User: The target is an archaeal thioredoxin: MLHLNSSNFYEVLNKYPLVVVDFWAEWCMPCRALEPILESIFKKYAGKAIFAKLNVDDEPEIASRGGITNIPTIIVYGNGKEVERFVGFSPFTIYGLEEALRRLSRW
The starting antibody Fv, with heavy (H:) and light (L:) chains each numbered sequentially, is: VH: QVQLVQSGAEVAKPGTSVKLSCKASGYTGPITGLQWVKQRPGQGLEWIGTIRPVLRIIGYAQKFQGKATLTADKSSKTVYMHLSSLASEDSAVYYCARRGTRKGKRTLYWGQGTSVTVSS VL: DIVMTQSHLSMSTSLGDPVSITCKASQDISTILAWYQQKPGQSPRRLIYSSSKRIIGVPDRFTGSGAGTDFTFTISSVQAEDLAVYYCQQLSDYTQTFGGGTKLEIK

Co-folded model of the target and the binder:
Amino acid sequence: MLHLNSSNFYEVLNKYPLVVVDFWAEWCMPCRALEPILESIFKKYAGKAIFAKLNVDDEPEIASRGGITNIPTIIVYGNGKEVERFVGFSPFTIYGLEEALRRLSRW
Amino acid sequence: QVQLVQSGAEVAKPGTSVKLSCKASGYTGPITGLQWVKQRPGQGLEWIGTIRPVLRIIGYAQKFQGKATLTADKSSKTVYMHLSSLASEDSAVYYCARRGTRKGKRTLYWGQGTSVTVSS
Amino acid sequence: DIVMTQSHLSMSTSLGDPVSITCKASQDISTILAWYQQKPGQSPRRLIYSSSKRIIGVPDRFTGSGAGTDFTFTISSVQAEDLAVYYCQQLSDYTQTFGGGTKLEIK
């Protein structure tokens, strides 16, 4: 997955029509548990969606502007705008993300 | 260019309390995590706790629960540590440290340390 | 709390020789460990994060390795300015505990 920072965050969101961003931190055990699941989903959508990560400790201003108050948080961006948000590590997050990608990846 | 500036040395009587402060010299954005570290003379580093104001999480070492209280003032962007019921074992240097980035790479900013002396 | 153990309180070495300092965690912390140097009268300095990644400006002679519970910090060729106490710190959960420290001495 792509690593986002202040130099590439808006570039990536503007370049690609469908971007999934995982907001995480190292001290967040649920965030680390979610990562391999996101990698599996990413492989299914290679060429259709960009999967990326943003470390909230490294990029606090981006996280703050995105309204990140809990982690993990998954935001789906369509054409540079937030279209879906999933908070926490749960089956609803995983199921919701896959359902959103099926709907949005139809172009 | 970012430095953490800590409040000045404290001399206090046993049974009283002190409030230490830590603030960045320049602005570096929201405080995602700031830790406090204790060091007695000739002793090692002890982690006291970490405050994460954006996510509203505070973690303490078990040894310091009830001894230390961490707070943050968003308007002044200052982090405070309150030490209660002071005793001789609380005489130490107290450091604050905060994550940051420089040239896209991780770094850690440290304060200069604040000496607390508990005398009776 | 996660206990970090540095088994040697001190180590003696000669200038130009390699030295390795070990740290053991009481539970699996993945690679989420930092190494610090503290010279007399100074604030600590982080040298290594994520077990093996150097902080910017840290010389190449400082390396780290390990995952899980066993970690090693190595100075490949000790120089006079390397005389210090070295600490490990785990950062894998809401707590962030230090090891007891290892003092490096010159013979």

Expert: All structures and outcomes here are computed predictions, untested by experiment.

User: L:I32 in CDR-L1 rests against target E26 and R32, and L:S92 in CDR-L3 has a backbone hydrogen bond to R32. Is the L:I32W, L:S92Q variant predicted to bind more tightly?

Expert: No, it is predicted to bind far less tightly. The variant has no reliable placement, perhaps because larger side chains crowd R32.

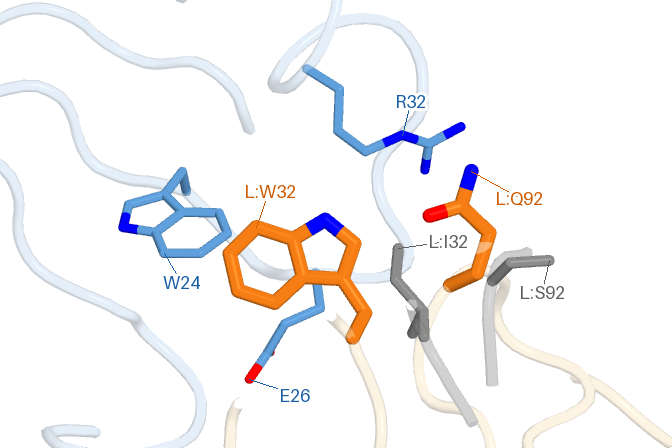
L:I32W and L:S92Q near W24, E26 and R32, with old side chains gray, new ones orange and target residues blue. These views use one predicted model apiece and draw its polar contacts as dashes; the discussion ignores those that don't recur across predictions.

User: H:T32 in CDR-H1 contacts target D57 and P60. After H:T32S with L:S92D, does modelled binding go down?

Expert: Yes, predicted binding falls. H:S32 keeps only P60, while L:D92 forms a salt bridge with R32 and H:V54 reaches S64. These contacts don't explain the drop.

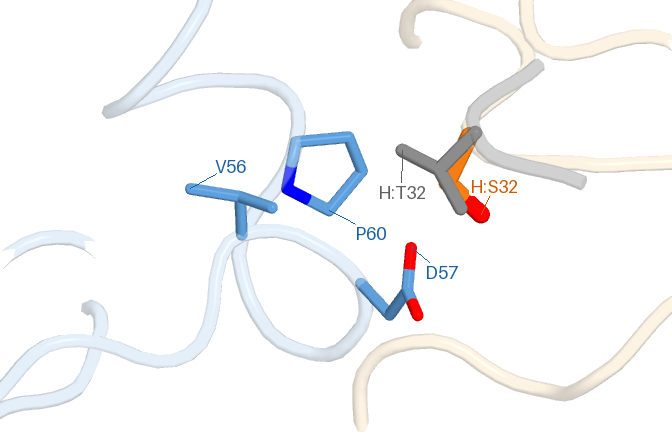
H:T32S beside target V56, D57 and P60.

User: In CDR-H2, H:R52 lies against target W27, and H:L55 against W27, T69 and I71. H:R106 in CDR-H3 salt-bridges E26 and D58. Would H:R52I, H:L55I and H:R106V be expected to raise or lower binding?

Expert: Lower it sharply, by prediction, so the start remains the parent. No dependable pose emerges. Removing positive charge opposite acidic loops is a plausible cause.

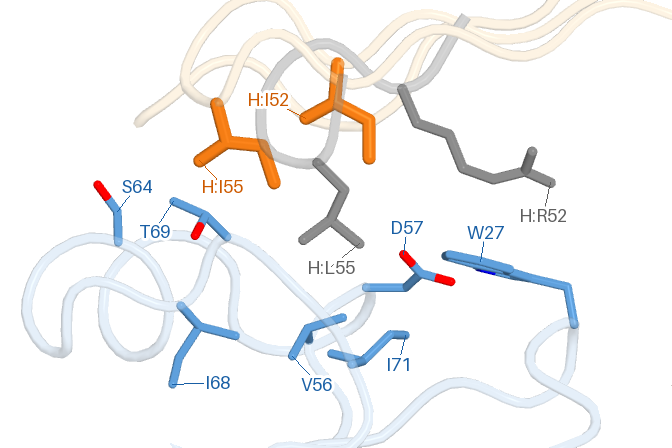
H:L55I and H:R52I overlaid on the parent's pose, near target W27, D57, T69 and I71.

User: H:T32 meets target D57 and P60, and L:Y94 in CDR-L3 meets W27. Does H:T32G with L:Y94H improve or spoil computed binding?

Expert: It improves predicted binding, and this becomes the parent. Both new residues only graze their old partners, but H:R52 gains a salt bridge with D57, H:V54 reaches S64 and H:L55 reaches I68. The smaller residues may let CDR-H2 settle closer.

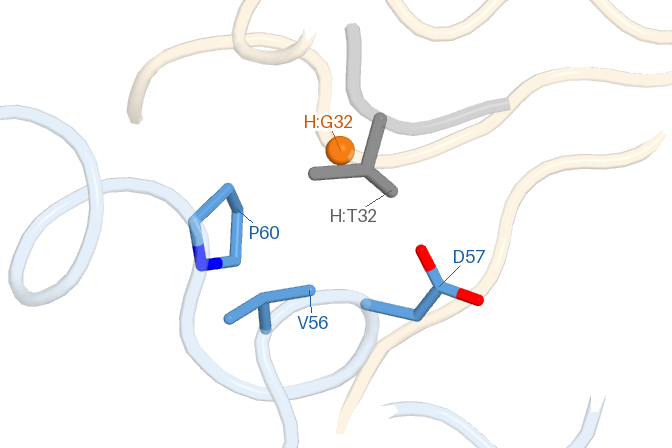
H:T32G beside target V56, D57 and P60.

User: H:R52 now contacts target W27 and D57, and nearby H:I57 leans on W27. Is predicted binding better or worse after H:R52K and H:I57V?

Expert: Worse, in the prediction. H:K52 keeps both partners, but H:V57 has no lasting contact. Together they may cover the tryptophan ring less well.

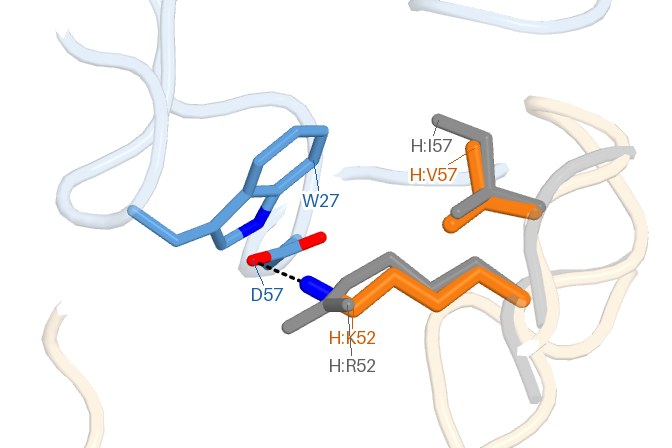
H:R52K and H:I57V near target W27 and D57.

User: H:G104 in CDR-H3 brushes target N5, and L:L91 in CDR-L3 brushes E26 and W27. Is the H:G104T, L:L91K variant expected to bind more tightly than the parent?

Expert: No, less tightly, as modelled. H:T104 leaves N5, and L:K91 stays peripheral. H:V54 gains P60, H:L55 gains V56 and H:K105 bridges to D58, but H:L55 loses W27 and T69, and H:R99 loses its E26 salt bridge. Those losses probably outweigh the gains.

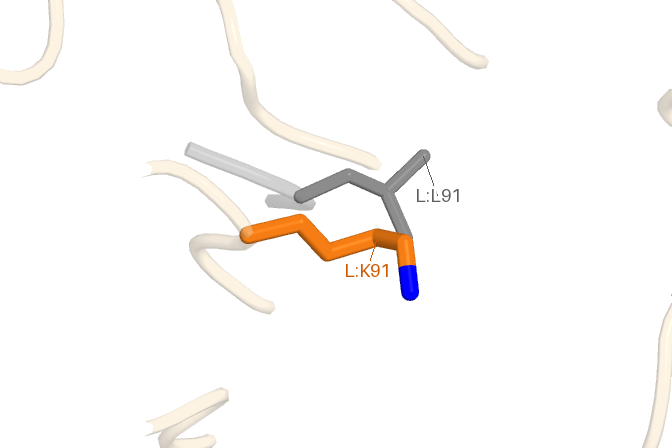
L:L91K, with no target residue near enough to draw.

User: H:R106 pairs with target E26 and D58, while L:D93 in CDR-L3 skims W27. After H:R106K and L:D93N, does computed binding go down?

Expert: No, predicted binding goes up, and both swaps enter the parent. H:K106 keeps the salt bridges and fits snugly against D58, while L:N93 still skims W27. Lysine may fit better, or shedding a negative charge may suit this acidic surface.

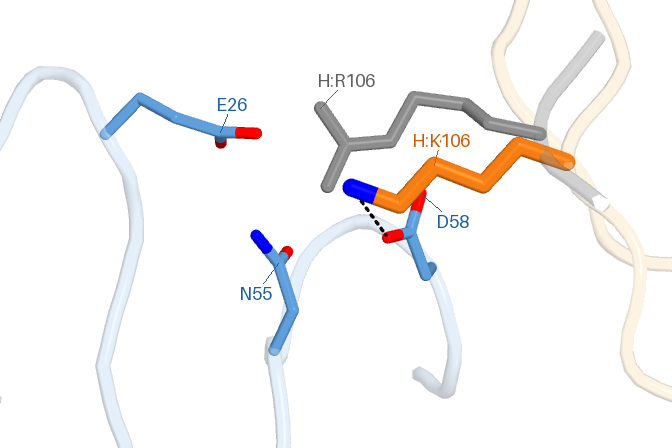
H:R106K near target E26, N55 and D58.

User: In CDR-H1, H:P30 sits on the target's helical P60 and E61, and H:I31 grazes P60. H:R99 in CDR-H3 bridges E26 and D58 and touches D57. Would H:P30E, H:I31M and H:R99K be predicted to raise or lower binding?

Expert: They are expected to lower it. H:M31 and H:K99 keep the old contacts. H:E30 adds S64 and a backbone hydrogen bond to E61, but brings like charges together there, which may be the cost.

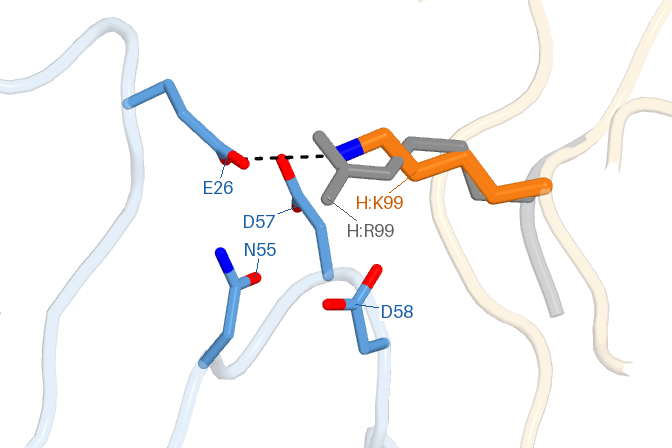
H:R99K near target E26, D57 and D58.

User: H:P30 touches target P60 and E61, H:L55 spans W27, I68, T69 and I71, and H:G104 brushes N5. Do H:P30L, H:L55I and H:G104S improve or spoil predicted binding?

Expert: They spoil it, as computed. H:L30 adds a backbone hydrogen bond to E61, H:I55 trades I71 for V56, H:S104 leaves N5, and H:K105 meets D58. Isoleucine may fit this largely hydrophobic patch less well, or CDR-H3 may need glycine's flexibility.

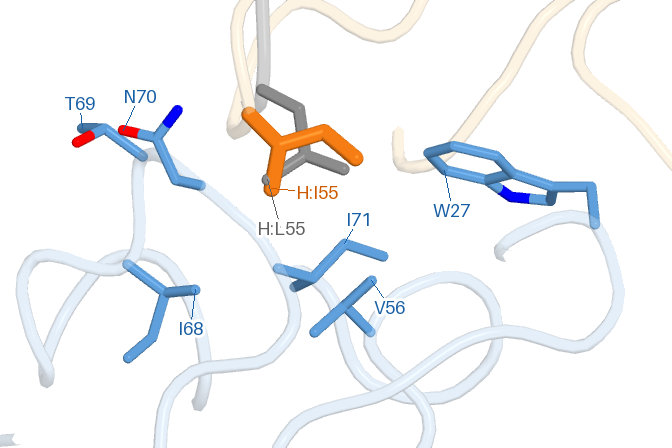
H:L55I among target W27, V56, I68, T69 and I71.

User: H:P30 meets target P60 and E61, H:R52 meets W27 and D57, and H:R99 meets E26, D57 and D58. Is modelled binding better or worse after H:P30I, H:R52Y and H:R99K?

Expert: Worse, the prediction says. H:I30 has just a backbone hydrogen bond to E61, H:Y52 keeps both partners without the salt bridge, and H:K99 keeps its contacts. H:R99K recurs in losing steps, so arginine's broader charged group may matter.

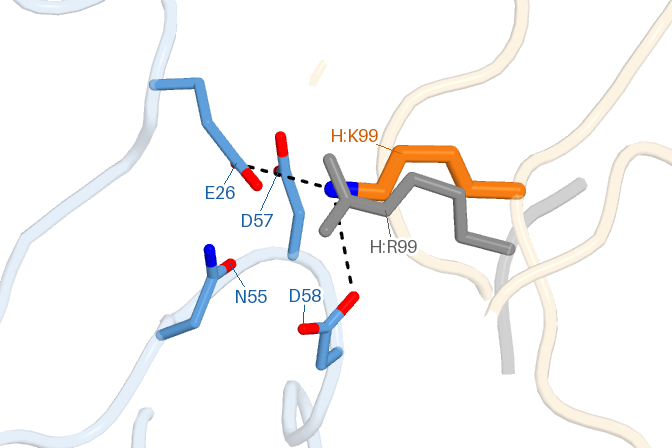
H:R99K beside target E26, N55, D57 and D58.

User: With H:P30 on target P60 and E61, and H:I57 on W27, is the H:P30I, H:I57F variant expected to bind more tightly?

Expert: No, about as tightly in the prediction, so the parent stays. H:I30 touches only E61, and H:F57 still meets W27. Both positions seem somewhat tolerant, unless the effects cancel.

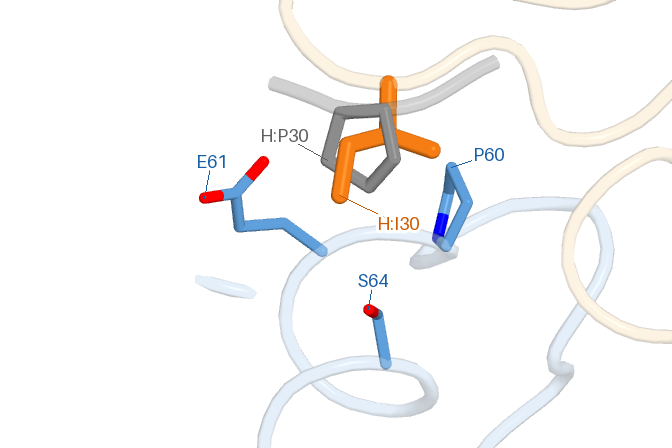
H:P30I near target P60, E61 and S64.

User: L:L91 skims target E26 and W27, and L:S92 has its backbone bond to R32. After L:L91G and L:S92G, does predicted binding go down?

Expert: Yes, it is expected to. L:G92 keeps the bond, and L:G91 still skims W27. With contacts so similar, adjacent glycines may simply leave CDR-L3 too floppy.

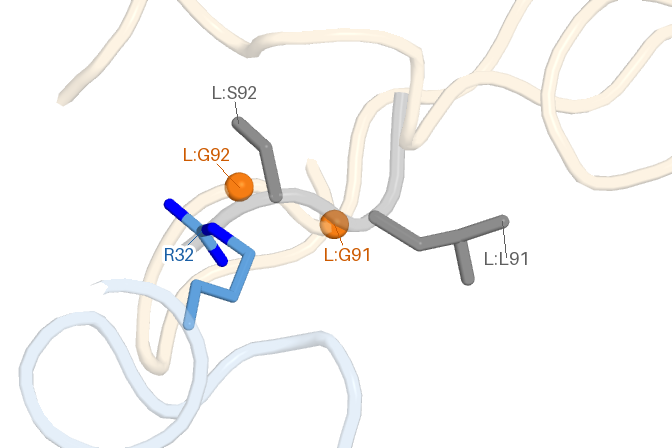
L:L91G and L:S92G near target R32.

User: H:R52 lies on target W27 and bridges D57, while H:G104 brushes N5. Would H:R52Y with H:G104E be expected to raise or lower binding?

Expert: Lower it greatly, as modelled. H:Y52 loses the salt bridge but touches both partners and hydrogen-bonds to W27. H:E104 makes no stable contact. Every replacement of this glycine accompanies a loss, suggesting that the loop needs it, and extra negative charge may compound the problem.

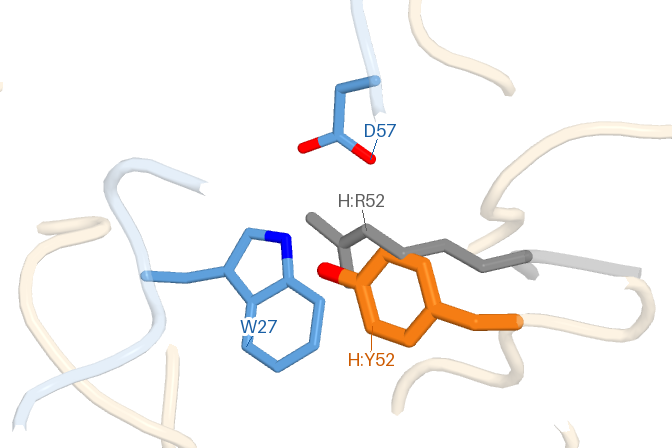
H:R52Y beside target W27 and D57.

User: H:K106 bridges target E26 and D58, and L:L91 grazes E26 and W27. Do H:K106W and L:L91I improve or spoil modelled binding?

Expert: They spoil predicted binding badly. L:I91 keeps the same faint contacts, while H:W106 loses both salt bridges and hardly reaches D58. The missing charge is the likely cause, as it may be with valine here.

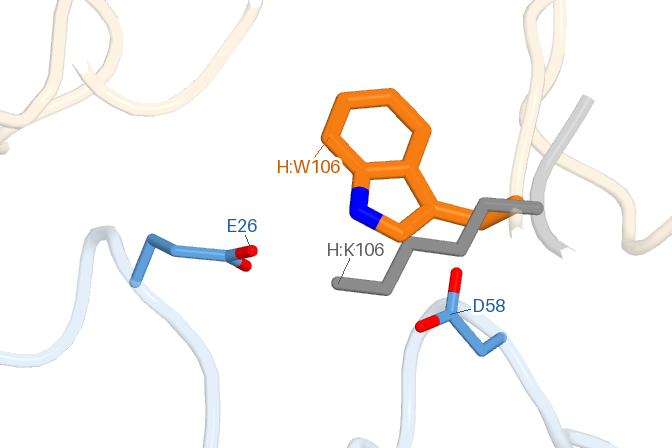
H:K106W near target E26 and D58.

User: H:R52 contacts target W27 and D57, H:I57 leans on W27, and L:H94 has no consistent partner. Is computed binding better or worse after H:R52Y, H:I57T and L:H94L?

Expert: Better, by prediction, and all three carry forward. H:Y52 lies against W27 and D57, H:T57 only grazes W27, and L:L94 now presses against that ring. Improved hydrophobic cover of W27 may explain it. Since H:R52Y also appears in losing steps, its value may depend on the accompanying swaps.

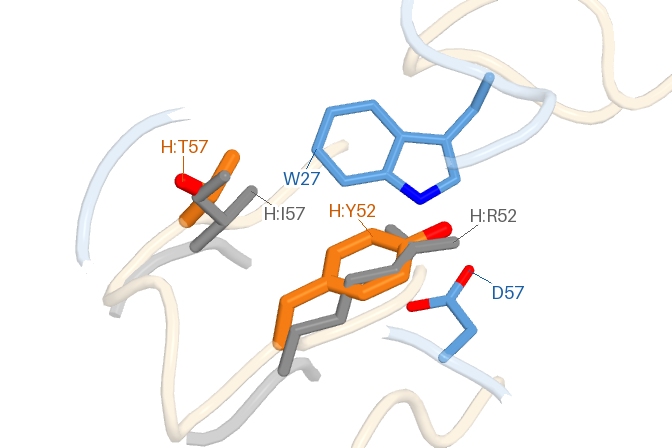
H:R52Y and H:I57T near target W27 and D57.

User: Which design is best overall, and what does this target want?

Expert: The best is this last variant: VH: QVQLVQSGAEVAKPGTSVKLSCKASGYTGPIGGLQWVKQRPGQGLEWIGTIYPVLRTIGYAQKFQGKATLTADKSSKTVYMHLSSLASEDSAVYYCARRGTRKGKKTLYWGQGTSVTVSS VL: DIVMTQSHLSMSTSLGDPVSITCKASQDISTILAWYQQKPGQSPRRLIYSSSKRIIGVPDRFTGSGAGTDFTFTISSVQAEDLAVYYCQQLSNLTQTFGGGTKLEIK

It carries H:T32G, H:R52Y, H:I57T, H:R106K, L:D93N and L:Y94L. It is predicted to bind far better than the start, with a confidently modelled interface.

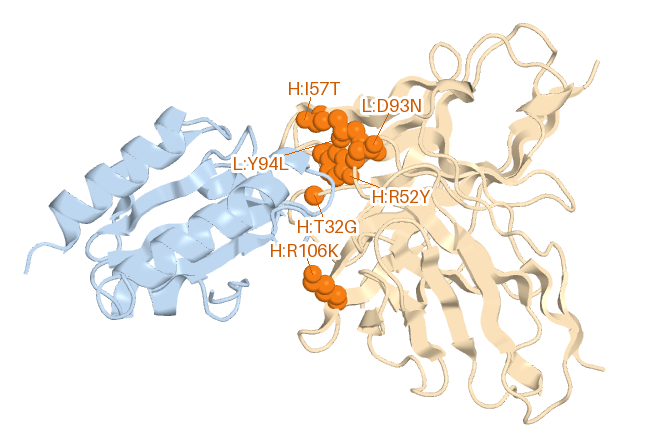
The final complex, with the target pale blue, the binder pale orange and side chains changed from the start as orange spheres.

The predictions favor positive charge against target E26, D57 and D58, from arginine at H:99 and lysine at H:106. They favor aromatic and aliphatic cover for W27 from H:Y52, H:L55 and L:L94, with H:L55 also reaching I68, T69 and I71. Around the edges, H:P30 and H:V54 meet the helical residues P60, E61, A63 and S64, while L:I32 and L:S92 hold R32. Glycine appears to suit H:32 and H:104.

They disfavor neutral residues at H:106, acidic ones at H:30 or H:104, added bulk beside R32 and paired glycines in CDR-L3. Every step combines swaps, so these single-position preferences remain inferences.